# Fitting a minibinder to a helical surface of a DUF4826 protein

A surface that mixes oily and charged side chains poses a chemical problem. A binder must cover the nonpolar parts while offering partners to any polar groups it takes out of water. Here that surface belongs to a DUF4826 family protein from Aliikangiella, possibly one domain of it, and the binder has 81 residues.

Target sequence: MSQQAQAEALSQEEAEAKIKRWNQEEFVKIQKFCQSQGVQIKGLKQNMCQCLPPVIGVWYIQSATKGEDYWVISGDFPTDLANASVAKNAREALRYFSMSWQIKAANLEDALAEGKIQLNDKETQQKFAKDLVEKAEKLYVISHDEKLWAQVGLKLS

Starting binder: MEEIDELFDELIEEIFKLFGSENGKDLIKDLIKKLKKIRKKNPKFFKQFVRVLRRLIKKFGKEISPEDLIEAFAIFLEAFE

Predicted structure:
Amino acid sequence: MSQQAQAEALSQEEAEAKIKRWNQEEFVKIQKFCQSQGVQIKGLKQNMCQCLPPVIGVWYIQSATKGEDYWVISGDFPTDLANASVAKNAREALRYFSMSWQIKAANLEDALAEGKIQLNDKETQQKFAKDLVEKAEKLYVISHDEKLWAQVGLKLS
Amino acid sequence: MEEIDELFDELIEEIFKLFGSENGKDLIKDLIKKLKKIRKKNPKFFKQFVRVLRRLIKKFGKEISPEDLIEAFAIFLEAFE
């Protein structure tokens, strides 16, 4: 085995270890989030999941409650969950979360304008709404990246 | 009220402008039916939904095909129910 081939094998092993560690850390993060929402993860349907380390994970989880499955999003995005019925696949789930977050942000913007928010700081809530729109728009762009989804055979239809 | 009806008409005009006359006619009809139901059932949600759709059309309409935009809307509307 050449020294170049040996060095390349070690570098690939290091990359695979980083991906595995990211997956493990993200899974712990989604477990804690789901638990805070009253959902205990009992399994994953891995063929439904699509993860793009270190940017985004789209998880299809099976909860401890029979017949209650969920989509979960994580990564450089707010962690969130939705009933499995909102989308047929990970690509559609991303589009669902994008739209859901934009509606939430619009409702928050209106509540702030109407003076109905009594939380800590108006400025903080305005920034949260703006950040949520920005993240939602990034999800929208990702969900429409045909090169990305062609690799896994998920078309927008 | 009358504001909601105007928002609906404006959105429909924008959608037709994006598609031109011949593409996606059946998809547009289906979307209109779904939008009419939501406008009647939940006008507050309808107002926010229209606002979001117009924002997406303005920002991404040149980069994403009209068919992809309508499919995204249809998926989200199905999940609403």

All structures are computed, and every effect on binding described here is a prediction rather than a measurement.

Residues numbered up to 81 below are the binder's; higher numbers are the target's. Initially, binder helix 3 lies across target Met99, Ile103 and Tyr140, forming salt bridges with Glu109, Asp110 and Glu137. Helix 4 meets Arg95, Tyr96 and Met99. Each round mutates the working design, the best so far, and is compared with it.

## Round 1

Gln48Glu + Phe76Arg is predicted to diminish binding and is dropped. No reliable pose emerges. In helix 3, Gln48 donated a hydrogen bond to target Asp110, which glutamate would probably repel. In helix 4, Phe76 covered Tyr96, Met99 and Ser100, an awkward place for a charge. Either mutation could be responsible.

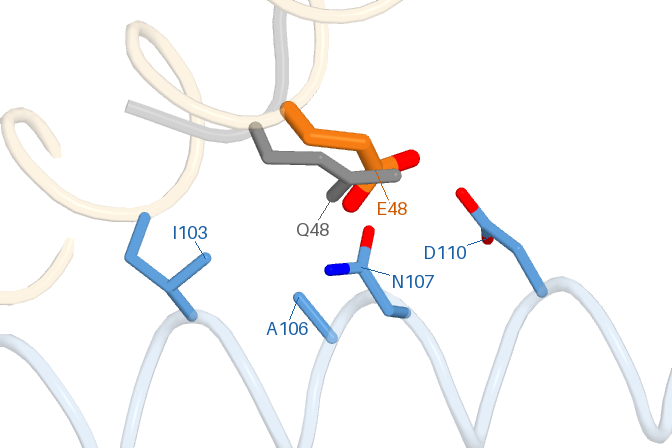
Gln48Glu overlaid on the earlier pose near Ile103, Ala106, Asn107 and Asp110, with the old side chain gray, the new one orange and target residues blue. In every panel, a dashed line is a polar contact in that particular model; a bond that most other predictions lack is treated as absent in the text.

## Round 2

Val52Lys + Phe60Tyr underperforms in silico and is discarded. Again, the binder's placement is uncertain. Val52 sat against target Met99, Gln102 and Ile103, where lysine might bury an unpaired charge. Tyrosine adds a hydroxyl to a helix 3 ring that rested on Glu137, Tyr140 and Val141. Their effects cannot be separated.

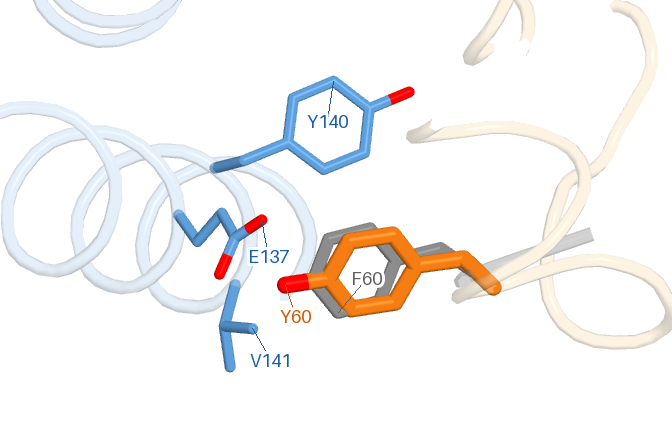
Phe60Tyr overlaid on the earlier pose beside target Glu137, Tyr140 and Val141.

## Round 3

Ala72Glu is predicted to boost binding greatly and enters the working design. The helix 4 alanine merely touched target Arg95. Glutamate forms a salt bridge with it, lies against Tyr140, and hydrogen-bonds to Tyr140 and His144. Giving three polar groups one shared partner probably outweighs the lost contact between binder Leu69 and Tyr140.

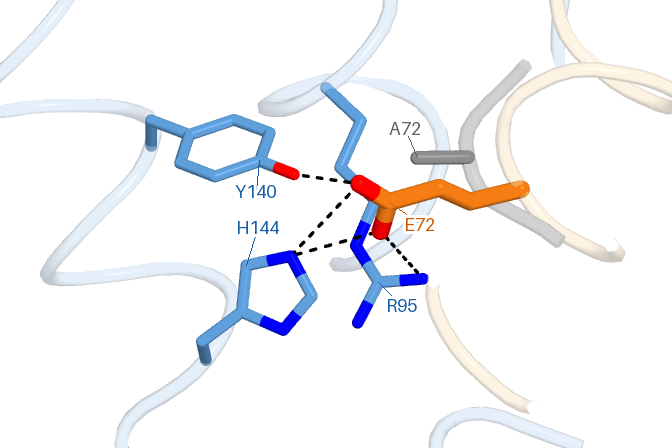
Ala72Glu with target Arg95, Tyr140 and His144.

## Round 4

Ile64Gly is far inferior by the score, so isoleucine stays. From the loop between helices 3 and 4, it covered target Tyr140 and His144; glycine makes no lasting contact. Glu72 also loses its hydrogen bond and packing with Tyr140, although Leu69 returns there. Ile64 may therefore both bury surface and support the neighboring polar network.

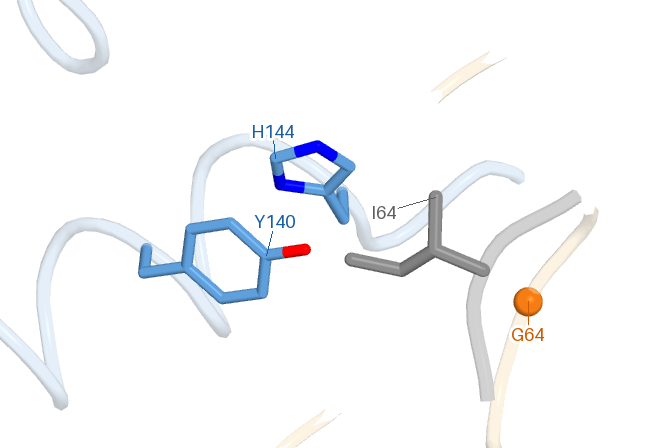
Ile64Gly beside target Tyr140 and His144.

## Round 5

Lys44Arg + Phe60Met is predicted to be harmless but brings no gain, and is not kept. Helix 3 position 44 remains peripheral, grazing target Asn107 and now Asp110. Met60 keeps Val141 but gives up Tyr140. Nearby, Leu69 replaces Glu72 in packing against Tyr140, and Phe73 replaces Phe49 and Val52 against Met99. These exchanges may roughly cancel.

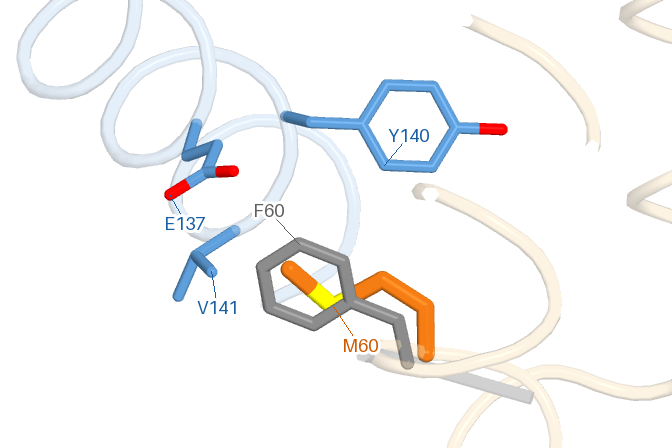
Phe60Met near target Glu137, Tyr140 and Val141.

## Round 6

Ile75Leu + Ala79Ile outperforms the working design in silico and replaces it. In helix 4, position 75 trades a glancing contact with target Glu92 for equally faint ones with Arg95 and Ser157. Position 79 keeps Tyr96 but leaves Val86. Elsewhere, Phe80 gains Met99, Arg55 gains Val133, and Phe76 shifts from Tyr96 to Arg95, while Phe45 loses Ile103 and Leu56 loses Met99. The benefit may come from this wider repacking, and neither mutation alone can be credited.

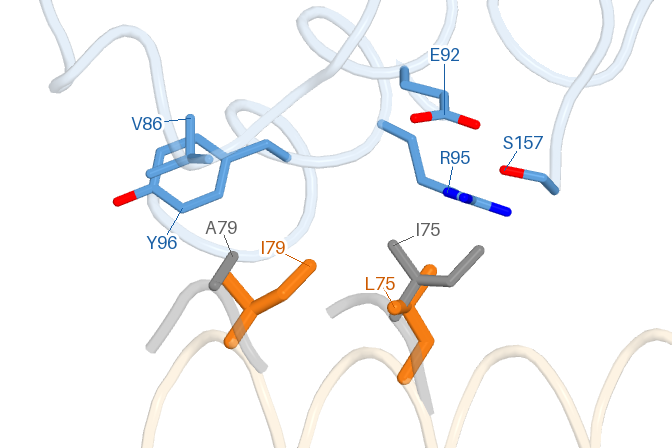
Ile75Leu + Ala79Ile among target Val86, Glu92, Arg95, Tyr96 and Ser157.

## Round 7

Phe49Lys + Arg51Phe is predicted to be very harmful and is rejected. The model finds no dependable pose. Both helix 3 positions had chemically matched partners: Phe49 lay on target Met99, and Arg51 paired with Asp110. Putting a charge against methionine and a nonpolar ring beside aspartate plausibly spoils both matches.

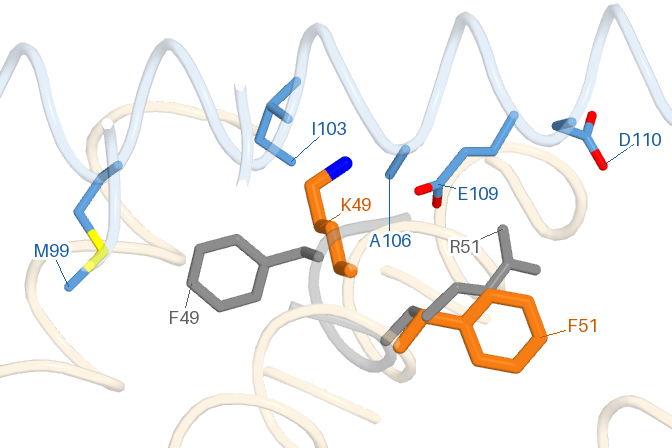
Phe49Lys + Arg51Phe near target Met99, Ile103, Ala106, Glu109 and Asp110.

## Round 8

By the score, Leu56Met + Glu72Gln is inferior, and it is set aside. Met56 in helix 3 adds target Met99 and Gln102 to leucine's Tyr140 contact. Neutral Gln72 still hydrogen-bonds to Arg95, but loses the salt bridge and both bonds to Tyr140 and His144. Phe80 also leaves Met99 and Ser100. Round 3 makes the missing carboxylate the likelier cause, though this pair does not isolate it.

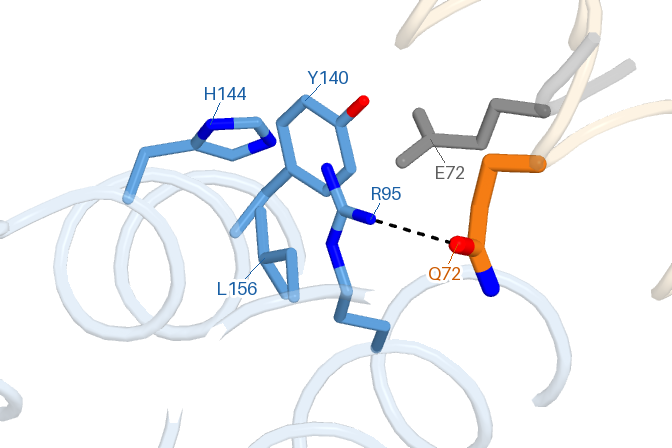
Glu72Gln with target Arg95, Tyr140, His144 and Leu156.

## Round 9

Lys47Arg + Val52Ile is predicted to be helpful, and both helix 3 mutations carry forward. Position 47 has no persistent target contact before or after. Ile52 meets the same Met99, Gln102 and Ile103 as valine did. Its extra carbon may fill that patch more snugly, but the unchanged contacts do not establish the cause.

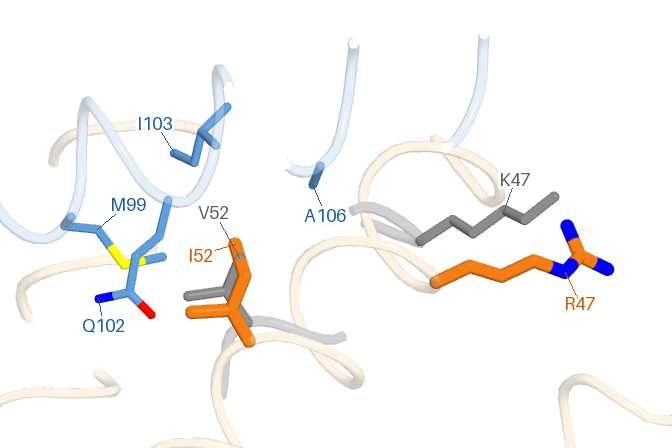
Lys47Arg + Val52Ile with target Met99, Gln102, Ile103 and Ala106.

## Round 10

Leu77Val is about level by the score, and leucine remains. Neither side chain engages the target steadily, so this helix 4 position apparently tolerates a smaller nonpolar residue.

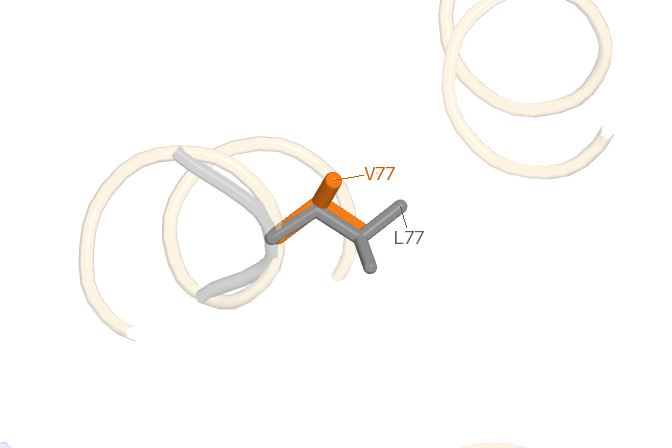
Leu77Val, with no target residue close enough to draw.

## Round 11

Arg51Met + Leu75Lys leaves predicted binding essentially unchanged and is not adopted. Met51 gives up arginine's salt bridges to target Glu109 and Asp110 and its hydrogen bond to the Ala106 backbone. Arg55 loses Glu109 too. However, Lys75 pairs with Glu92, where leucine only brushed Arg95 and Ser157, while Arg47 takes over Asp110 and Arg55 reaches Gln102 and Glu137. These new partnerships may offset the losses.

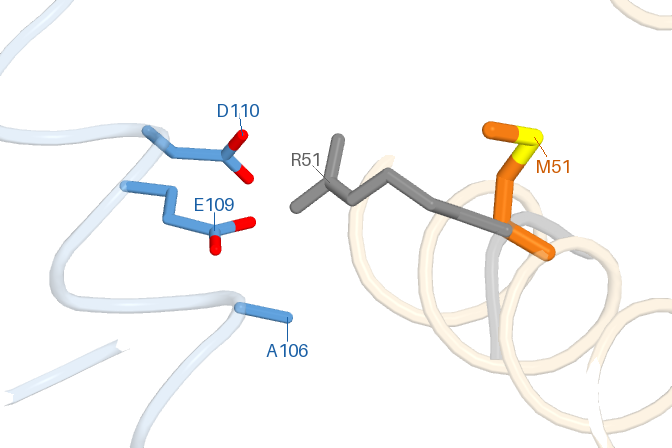
Arg51Met near target Ala106, Glu109 and Asp110.

## Round 12

Arg51Lys is predicted to diminish binding, so arginine stays. Lysine preserves the charge but holds none of the contacts with target Ala106, Glu109 or Asp110, and Arg55 again loses Glu109. Arginine's broad guanidinium group can probably serve several acceptors better than one amino group can. Unlike in round 11, no replacement salt bridges appear.

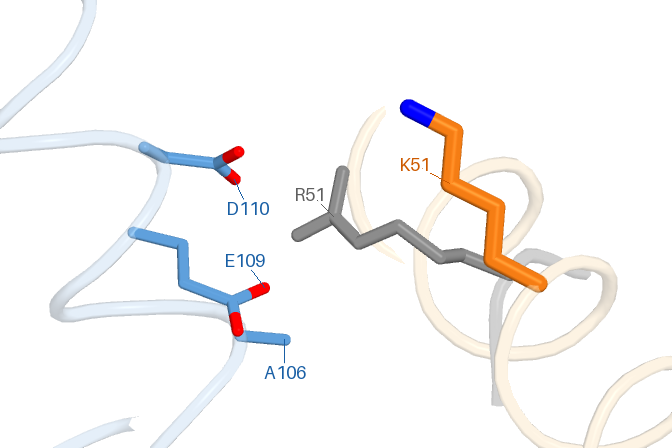
Arg51Lys near target Ala106, Glu109 and Asp110.

## Round 13

In silico, Ile4Leu + Glu22Lys underperforms, and it is not retained. Neither position 4 in helix 1 nor position 22 in a loop has a stable target contact in either design. Interface contacts do not explain the result.

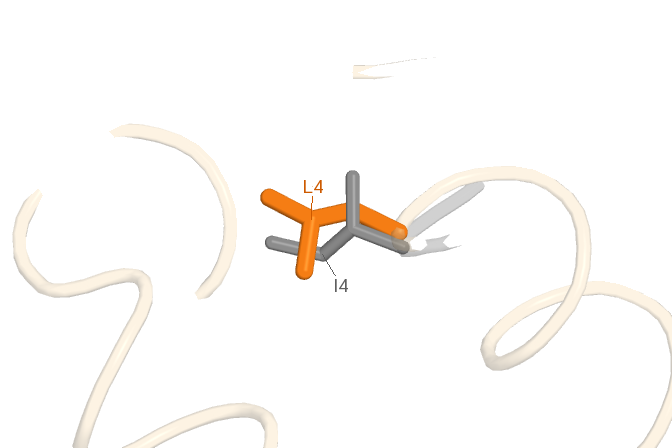
Ile4Leu, with no target residue within drawing range.

## Round 14

Phe80Thr is predicted to diminish binding sharply and is rejected. By now this helix 4 ring spans target Tyr96, Met99, Ser100 and Ile103, whereas threonine just skims Tyr96. Phe49 and Ile52 also lose Met99, and Phe76 loses Arg95. New contacts from Phe45, Leu69 and Phe73 do not compensate, suggesting that the large ring anchors the surrounding packing.

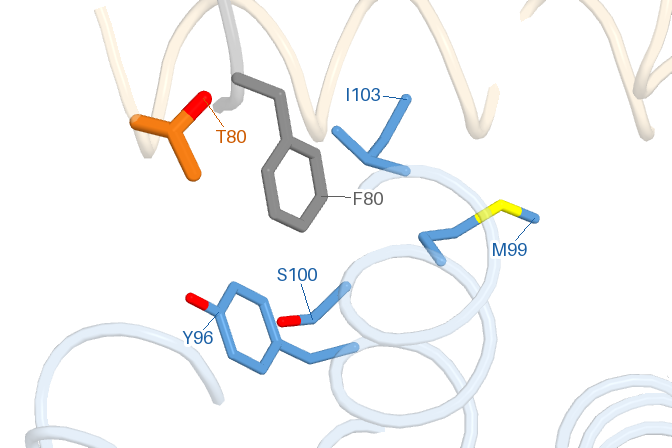
Phe80Thr against target Tyr96, Met99, Ser100 and Ile103.

## Round 15

Glu14Lys is inferior by the score and is dropped. Neither residue at this helix 1 position holds a target contact. The charge reversal might disturb the binder's own electrostatics, but the interface offers no explanation.

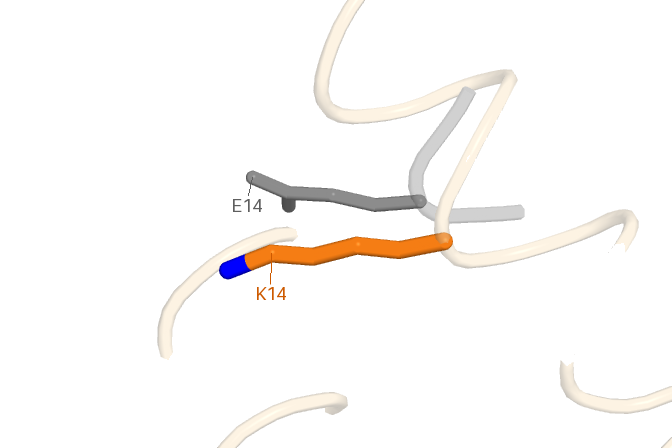
Glu14Lys, with no target residue near enough to show.

## Round 16

Asp68Gln + Glu71Asp is predicted to be harmful, leaving the working design unchanged. Neither helix 4 position had a steady target contact. Gln68 now meets His144, while Asp71 stays unengaged. Binder Lys44 gains Asp110, but Glu72 stops packing against Tyr140 and Phe49 leaves Met99. Similar losses were tolerated in round 5, so they are at best a partial explanation.

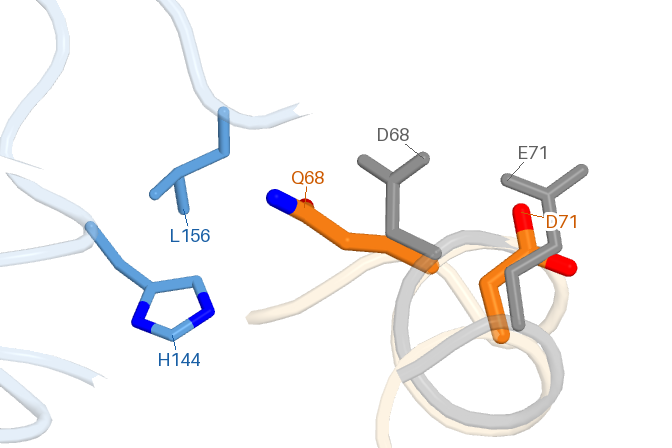
Asp68Gln + Glu71Asp near target His144 and Leu156.

## The resulting design

The best design comes from round 9 and carries Lys47Arg + Val52Ile + Ala72Glu + Ile75Leu + Ala79Ile. It far outperforms the starting binder in silico, and its interface is modelled with confidence.

Final binder: MEEIDELFDELIEEIFKLFGSENGKDLIKDLIKKLKKIRKKNPKFFRQFVRILRRLIKKFGKEISPEDLIEEFALFLEIFE

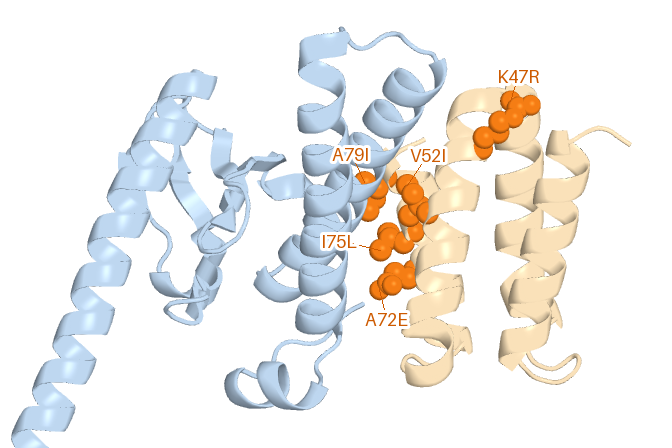
The final complex, with the target pale blue, the binder pale orange and side chains that differ from the start shown as orange spheres.

## What this target wants from a binder

The predictions favor nonpolar packing combined with precisely placed charges. The clearest single-mutation evidence supports a glutamate at binder position 72 to link target Arg95, Tyr140 and His144, a substantial hydrophobic residue like Ile64 over Tyr140 and His144, and a large ring like Phe80 across Tyr96, Met99, Ser100 and Ile103.

Binder Phe49, Ile52, Phe76 and Ile79 complete the cover around target Met99 and Tyr96, while Leu56 and Phe60 rest on Tyr140. Their individual contributions are less certain. Along the acidic edge, Gln48 donates a hydrogen bond to Asp110, Arg55 pairs with Glu109, and Lys59 pairs with Glu137. At position 51, arginine is favored over lysine, although methionine is tolerated in a variant with other salt bridges.

The predictions argue against shrinking positions 64 or 80 and, from paired mutations only, against neutralizing 72, placing an acid at 48, or putting charges at 49, 52 or 76. Even mutations away from the interface can diminish predicted binding, so distance alone does not make a position free to change.